The target is 4a-hydroxytetrahydrobiopterin dehydratase from Candidatus Kaiserbacteria, or possibly one domain of it. Enzymes of this family help recycle the pterin cofactor used by aromatic amino acid hydroxylases. The binder is an antibody Fv, a heavy and a light variable domain, numbered here sequentially along each chain. No laboratory measurement enters this account: the structures and the effects on binding are all computed.

Target sequence: MKNDWIEVDNTLQKTFALSDFKEALAFTNMVGEIAERLQHHPDICIKDFNKVSIATSTHEEGNIITTKDRDLVDAIDNLNIS

Starting design, heavy then light chain: VH: QVQLKQSDAELVKPGASVKISCKASGYTSIFYVWHWVKQKPEQGLDWIGYIFPAVPFTKYNEKFKDKVTLTADKSSSTASMHLNSLTSEDSAVYFCKRAEKKKFYWGQGTTLTVSS VL: DILMTQSHKFMSTSVGDRVSITCKASQDIDNKVAWYQQKPGRSPKVLIYSASNRETGVPDRFTGSGSGTDFTLTISNVQSEDLTDYFCQQVSLFPLTFGVGTKLELK

Predicted structure:
Amino acid sequence: MKNDWIEVDNTLQKTFALSDFKEALAFTNMVGEIAERLQHHPDICIKDFNKVSIATSTHEEGNIITTKDRDLVDAIDNLNIS
Amino acid sequence: QVQLKQSDAELVKPGASVKISCKASGYTSIFYVWHWVKQKPEQGLDWIGYIFPAVPFTKYNEKFKDKVTLTADKSSSTASMHLNSLTSEDSAVYFCKRAEKKKFYWGQGTTLTVSS
Amino acid sequence: DILMTQSHKFMSTSVGDRVSITCKASQDIDNKVAWYQQKPGRSPKVLIYSASNRETGVPDRFTGSGSGTDFTLTISNVQSEDLTDYFCQQVSLFPLTFGVGTKLELK
Repeated sequence: MKNDWIEVDNTLQKTFALSDFKEALAFTNMVGEIAERLQHHPDICIKDFNKVSIATSTHEEGNIITTKDRDLVDAIDNLNIS
Repeated sequence: QVQLKQSDAELVKPGASVKISCKASGYTSIFYVWHWVKQKPEQGLDWIGYIFPAVPFTKYNEKFKDKVTLTADKSSSTASMHLNSLTSEDSAVYFCKRAEKKKFYWGQGTTLTVSS
Repeated sequence: DILMTQSHKFMSTSVGDRVSITCKASQDIDNKVAWYQQKPGRSPKVLIYSASNRETGVPDRFTGSGSGTDFTLTISNVQSEDLTDYFCQQVSLFPLTFGVGTKLELK
């Protein structure tokens, strides 16, 4: 649960800390490719130089969390697992 | 479901270059990263780096950035690691690995022996 | 770089015993640790991820605990097949780093 995705305002949200701005951009591009493949697109924000905040919900279902959001979150988390 | 198959063991001379490959079979996605790990006898494991094929994007451990080049072929689900200017210090078993949906897959390892 | 220290390179035990293998990170890594088992001539196998989550197919006798800097892999009711090598790995900050390993041996 710690440093995991949290539910805020019917969205799943997580902030990822990268080592610098270039790494944050690279991570953002990776998330973008996943989102495009899944055809489910989150909000992605680079903040504070090296932070990437991601928020996802399903707008066509009334702005709630669905399996589309959970599949996206799982795929994004796989980028960090060794 | 997913299997990672690595290329065969290599015996090479100092100064040469080598390519070690890792092919995924089963249902797999290009949106997961390929990690590479070096294991010398009695010395444990060193993380070499990863490649994310879709962008592509690579990240190297600084210890290996001048030794290793990572590539990937999305159409064949194959990642490759190129090692240059080989010395006896490069003799090791090299592993590829992937994590997909919280499942963890390792290749069987490729033994590289650098000898005169 | 984050140093992962396994203080015991070798540990002796008997079948049926309970043994704890420790790993200390040089800085706070929250729960970003994995534990691996490796048998001779084989590739590593993930036992535990995120400090305490058991990978599918891993027997209940393997338990991970800890957070921050101090992590423990506990094997209850040690079996003969458990007498092999165990590594921790941090996945918090690049470069990813491993402990040097602990070899569990028959007493």

In its modelled pose, the starting design sits mainly on target helices, with its edge reaching the C-terminal residues Asn78 to Ser82. The heavy chain does most of the work. Phe31 lies against target Glu33, Ile34 and Arg37, while Phe52 and Phe57 cover a greasy patch around target Met30, Phe52 also reaching Leu79 and Phe57 reaching Ala26. Heavy Lys59 forms a salt bridge with target Glu23, and heavy Tyr32 hydrogen-bonds to target Asn78. The light chain contributes less: Asp30 hydrogen-bonds to target Asn3, and Val91 rests on target Ser82. Each candidate below is compared with the best design so far.

The first candidate carries two heavy-chain mutations, Phe57→Asp in CDR-H2 and Glu100→Thr in CDR-H3. The modelled interface deteriorates, and the starting design is kept. Phe57 had covered target Ala26 and Met30, whereas Glu100 only grazed Asn78. With both changes the model finds no reliable placement for the binder. A small, charged aspartate probably cannot replace an aromatic ring on this nonpolar surface, but the pair alone does not show which mutation does the harm.

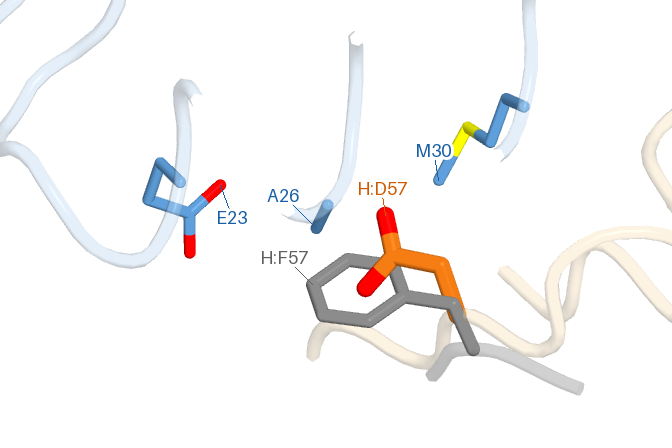
Heavy Phe57→Asp, old side chain gray and new one orange, laid onto the earlier design's pose beside target Glu23, Ala26 and Met30 in blue. In every panel, a dashed line is a polar contact in that particular model; only those that persist from model to model count as bonds in the text.

The next candidate makes heavy Phe57→Asp alone. Again the modelled interface deteriorates, and the best design so far stands. The contacts with target Ala26 and Met30 are no longer reliably modelled. The aspartate is therefore enough to cause a loss by itself, which fits the idea that this position needs nonpolar surface; what Glu100→Thr adds remains unknown.

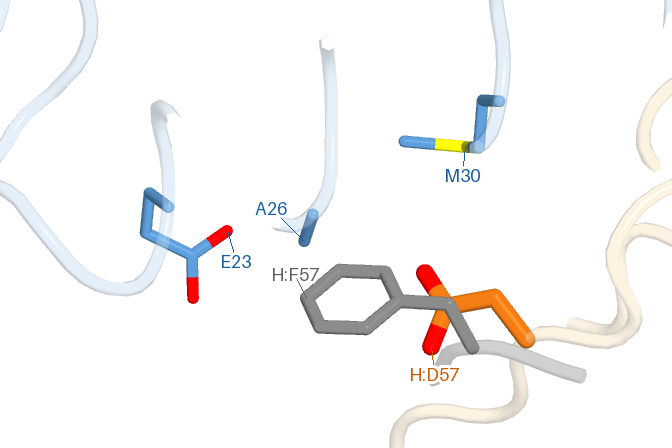
Heavy Phe57→Asp as a single mutation, near target Glu23, Ala26 and Met30.

Heavy Ala99→Ile enlarges a small side chain in CDR-H3. The modelled interface holds about level, so the mutation is not carried forward. Ala99 just brushes target Asn78, and Ile99 does no more. Elsewhere, hydrogen bonds from heavy Lys97 to the backbone of Ser82, from the backbone of heavy Lys101 to Asn78 and from light Asp30 to Asn3 disappear from the model. Losing them without a clear penalty suggests that they count for little here.

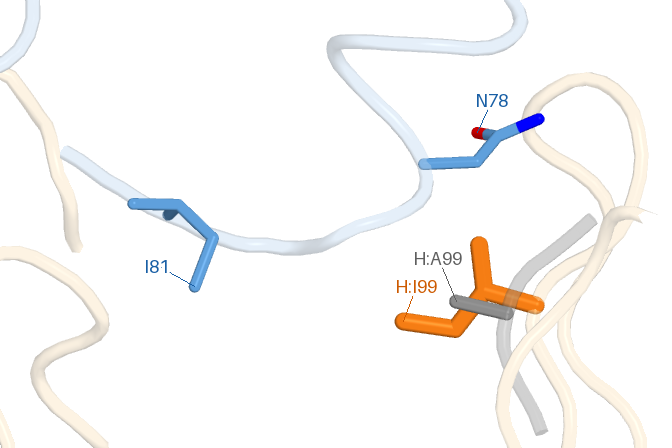
Heavy Ala99→Ile, with target Asn78 and Ile81.

Heavy Phe31→Lys puts a positive charge in CDR-H1. The modelled interface deteriorates and the mutation is dropped. Phe31 had lain against target Glu33, Ile34 and Arg37; with lysine, no dependable pose emerges. Glu33 might have welcomed the charge, but Arg37 would repel it, and the aromatic surface is gone, which together may explain the loss.

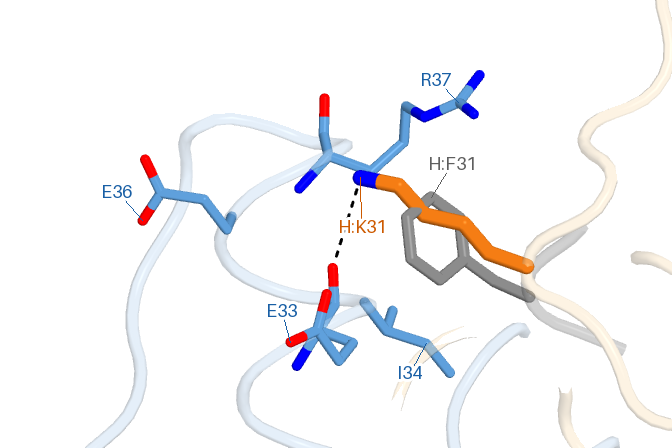
Heavy Phe31→Lys, with target Glu33, Ile34, Glu36 and Arg37.

Light Asn31→Pro alters CDR-L1 at the rim of the interface. There is no clear change in the modelled interface, and the best design so far stays as it was. Asn31 had touched target Lys2 only lightly, and Pro31 makes no lasting contact. The hydrogen bonds of heavy Lys97 and light Asp30 also vanish. The indifferent result is consistent with a position that contributed little to begin with.

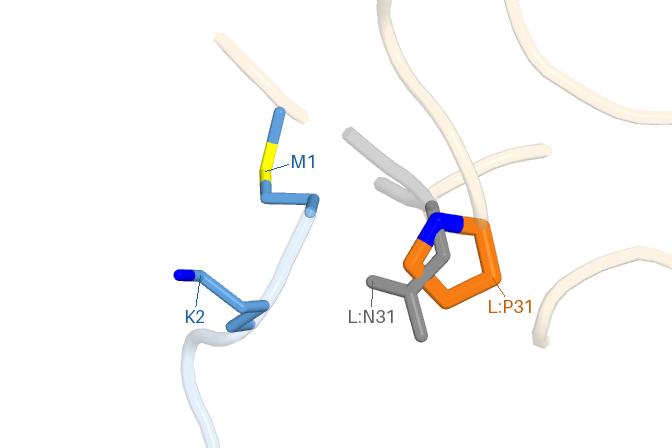
Light Asn31→Pro, with target Met1 and Lys2.

Light Leu96→Phe, in CDR-L3, exchanges one nonpolar side chain for a larger, aromatic one. The modelled interface improves, and this candidate becomes the best design so far. Leu96 had scarcely met target Ser82, while Phe96 rests against it. Heavy Val33 now contacts target Ile81, and heavy Tyr50 hydrogen-bonds to Glu23, though the Lys97 and Asp30 hydrogen bonds are absent. The extra aromatic surface probably fills space that leucine left open.

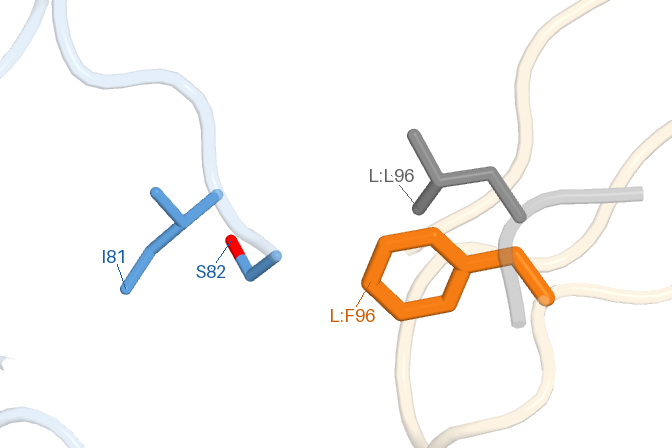
Light Leu96→Phe, with target Ile81 and Ser82.

Heavy Ala99→Val returns to CDR-H3, now in the improved background. The modelled interface deteriorates; alanine is retained. Ala99 here rests on target Asn80, and the valine variant yields no trustworthy pose. Size alone is a poor explanation, since the larger isoleucine was neutral in the earlier background. The contacts do not resolve the difference.

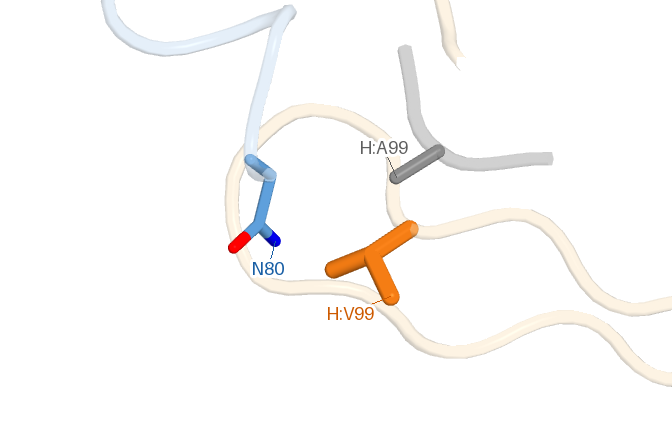
Heavy Ala99→Val, with target Asn80.

Heavy Lys59→Phe removes a charge from CDR-H2. The modelled interface deteriorates, and Lys59 stays. This lysine both touches target Glu23 and forms a salt bridge with it; no interaction of Phe59 can be assigned with confidence. Phenylalanine cannot answer the glutamate's negative charge, which is the likeliest reason for the loss.

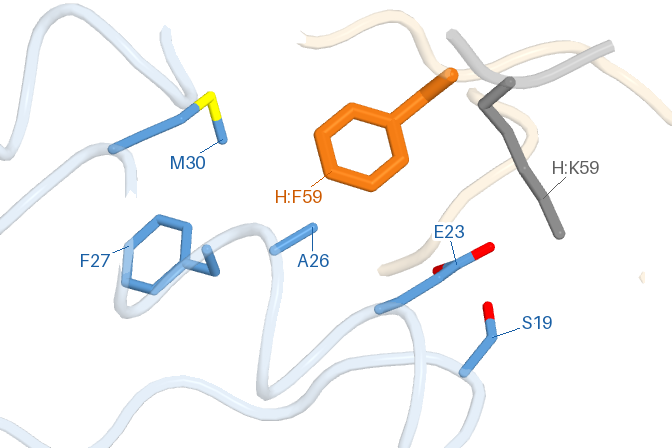
Heavy Lys59→Phe, with target Ser19, Glu23, Ala26, Phe27 and Met30.

Heavy Val33→Trp introduces a much bulkier side chain in CDR-H1. The modelled interface deteriorates sharply, and the mutation is rejected. Val33 contacts target Ile81, but the tryptophan variant has no reliable binding pose. The contact is nonpolar and tryptophan is largely nonpolar too, so excess size is the more plausible problem.

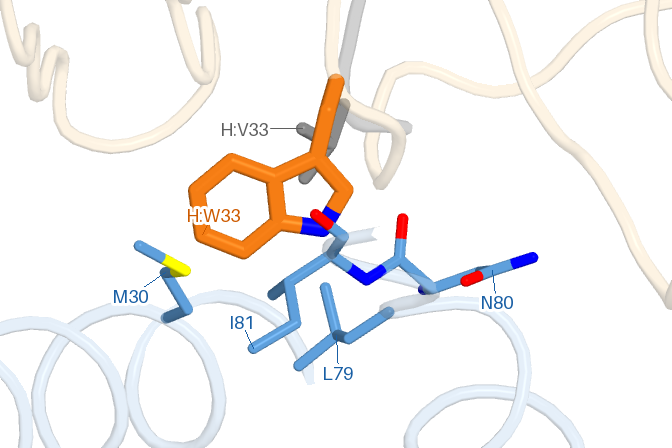
Heavy Val33→Trp, with target Met30, Leu79, Asn80 and Ile81.

Heavy Val55→Leu lengthens a nonpolar side chain in CDR-H2. The modelled interface improves, and the leucine is carried forward. Val55 had only skimmed target Asn29 and Glu33; Leu55 lies firmly against Asn29 and Met30, and heavy Tyr50 gains contact with target Ile81. The slightly longer side chain presumably covers more of the helix surface.

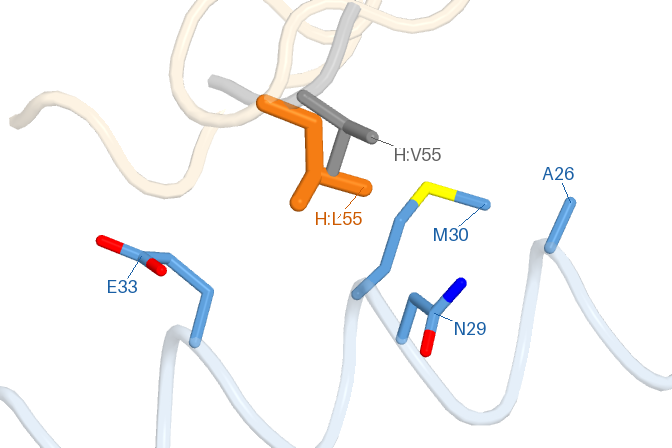
Heavy Val55→Leu, with target Ala26, Asn29, Met30 and Glu33.

Heavy Phe52→Leu replaces an aromatic ring in the same loop. The modelled interface deteriorates severely, so Phe52 is kept. The phenylalanine bridges target Met30 and Leu79, and with leucine the predicted pose is no longer dependable. As leucine is also nonpolar, what seems to matter is the size or flatness of the ring.

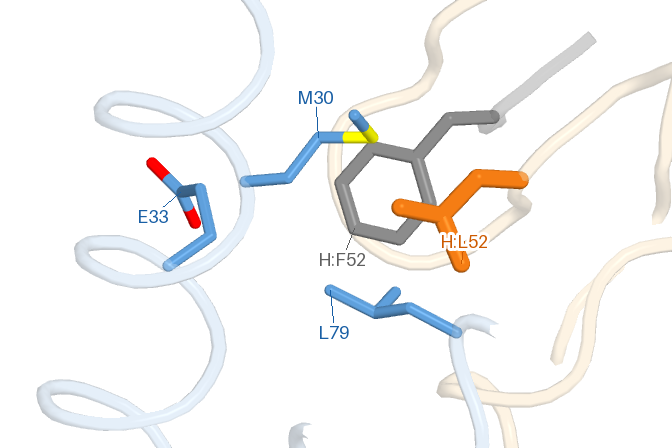
Heavy Phe52→Leu, with target Met30, Glu33 and Leu79.

A paired candidate combines heavy Thr28→Asp and heavy Phe31→Tyr, both in CDR-H1. The modelled interface improves greatly, and both mutations are carried forward. Neither Thr28 nor Asp28 shows a steady target contact in this comparison. Phe31 had touched target Ile34, Arg37 and Leu38; Tyr31 instead meets Glu33 and Arg37. Heavy Ile30 leaves Arg37, light Val91 leaves Ser82, and heavy Lys74 no longer sits close to the like-charged Arg37. A negative charge near Arg37 may help, but the two mutations were never separated, so neither can claim the gain.

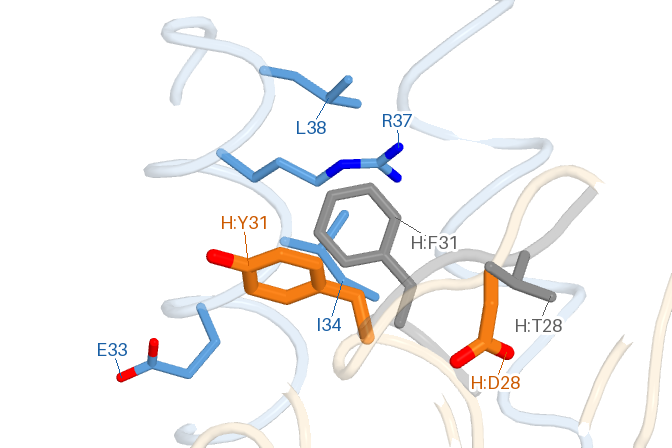
Heavy Thr28→Asp and Phe31→Tyr, with target Glu33, Ile34, Arg37 and Leu38.

Heavy Phe57→Tyr revisits the position where aspartate failed. The modelled interface improves, and tyrosine enters the best design so far. Tyr57 keeps the contacts with target Ala26 and Met30 and adds a hydrogen bond to Glu23. It probably succeeds because it retains the aromatic ring while offering a polar group to the neighbouring glutamate.

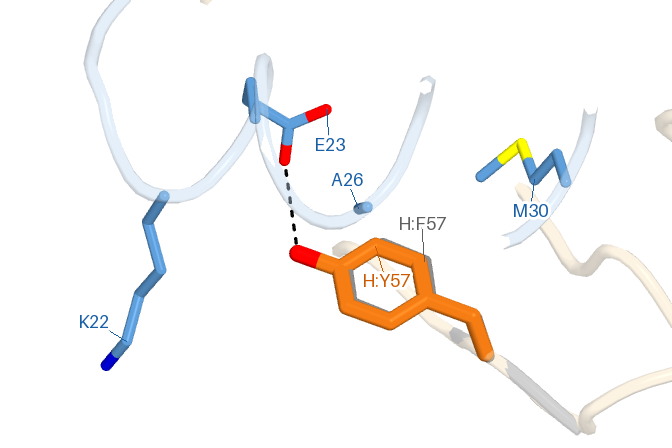
Heavy Phe57→Tyr, with target Lys22, Glu23, Ala26 and Met30.

Another pair joins heavy Tyr32→His to light Phe96→Tyr. The modelled interface stays about the same, and neither mutation is kept. His32 only brushes target Asn78, where Tyr32 had a fuller contact. Tyr96 trades its predecessor's packing on target Ile81 for a hydrogen bond to that residue's backbone. Heavy Glu100 gains contact with Asn78, while light Lys32 loses a hydrogen bond to Ser82. Gains and losses may offset one another, but the separate effects cannot be read from the pair.

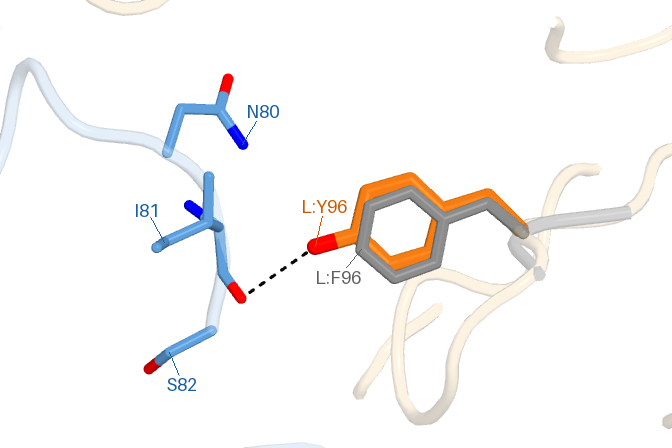
Light Phe96→Tyr, with target Asn80, Ile81 and Ser82.

Light Asn53→Arg adds a positive charge in CDR-L2. The modelled interface is essentially unchanged, and the mutation is not adopted. Asn53 had barely reached target Lys2; Arg53 forms a salt bridge with target Asp4. Opposite charges suit each other, yet this pairing brings no clear predicted benefit, perhaps because nearby Lys2 is also positive.

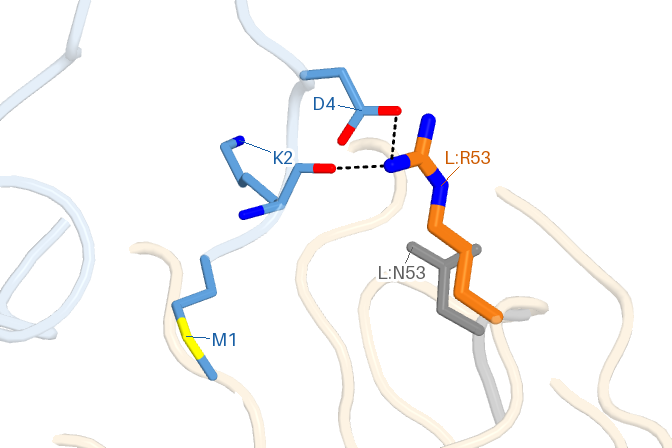
Light Asn53→Arg, with target Met1, Lys2 and Asp4.

The overall best is therefore the design carrying heavy Thr28→Asp, Phe31→Tyr, Val55→Leu and Phe57→Tyr with light Leu96→Phe. Its modelled interface is far better than that of the starting design, and its pose is predicted with confidence.

Best design, heavy then light chain: VH: QVQLKQSDAELVKPGASVKISCKASGYDSIYYVWHWVKQKPEQGLDWIGYIFPALPYTKYNEKFKDKVTLTADKSSSTASMHLNSLTSEDSAVYFCKRAEKKKFYWGQGTTLTVSS VL: DILMTQSHKFMSTSVGDRVSITCKASQDIDNKVAWYQQKPGRSPKVLIYSASNRETGVPDRFTGSGSGTDFTLTISNVQSEDLTDYFCQQVSLFPFTFGVGTKLELK

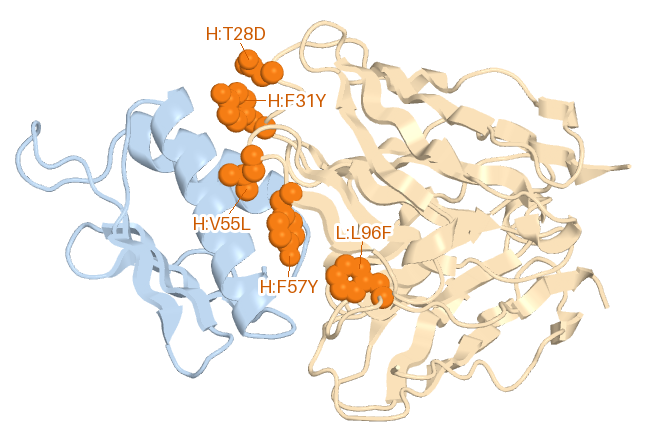
The whole complex, target pale blue and binder pale orange, with the side chains that differ from the starting design as orange spheres.

What the predictions favor is a heavy chain that covers the helix around target Met30 with well-fitted nonpolar and aromatic side chains. Position 52 calls for phenylalanine, since leucine costs a great deal. Position 57 also wants a ring, preferably tyrosine, which can reach Glu23 as well; aspartate is to be avoided. Leucine suits position 55 better than valine. At position 59, lysine answers the charge of Glu23, and phenylalanine does not.

Near target Arg37, lysine at heavy position 31 is unfavorable. Tyrosine there is promising together with Asp28, which forms a salt bridge with Arg37 in the best design's model, though their shares of the gain remain unknown. Around Asn80 and Ile81, space seems limited: heavy Val33 should not become tryptophan, and Ala99 is a sound choice, given that valine does harm and isoleucine brings no gain. On the light chain, phenylalanine at position 96 is preferred to leucine; tyrosine was tried only alongside heavy His32, without clear benefit. Light positions 31 and 53, at the rim, appear tolerant but offer little, even when a new salt bridge forms. For this target, then, the predictions reward a close nonpolar fit at the center, with charges placed opposite Glu23 and perhaps Arg37, more than added contacts at the edge.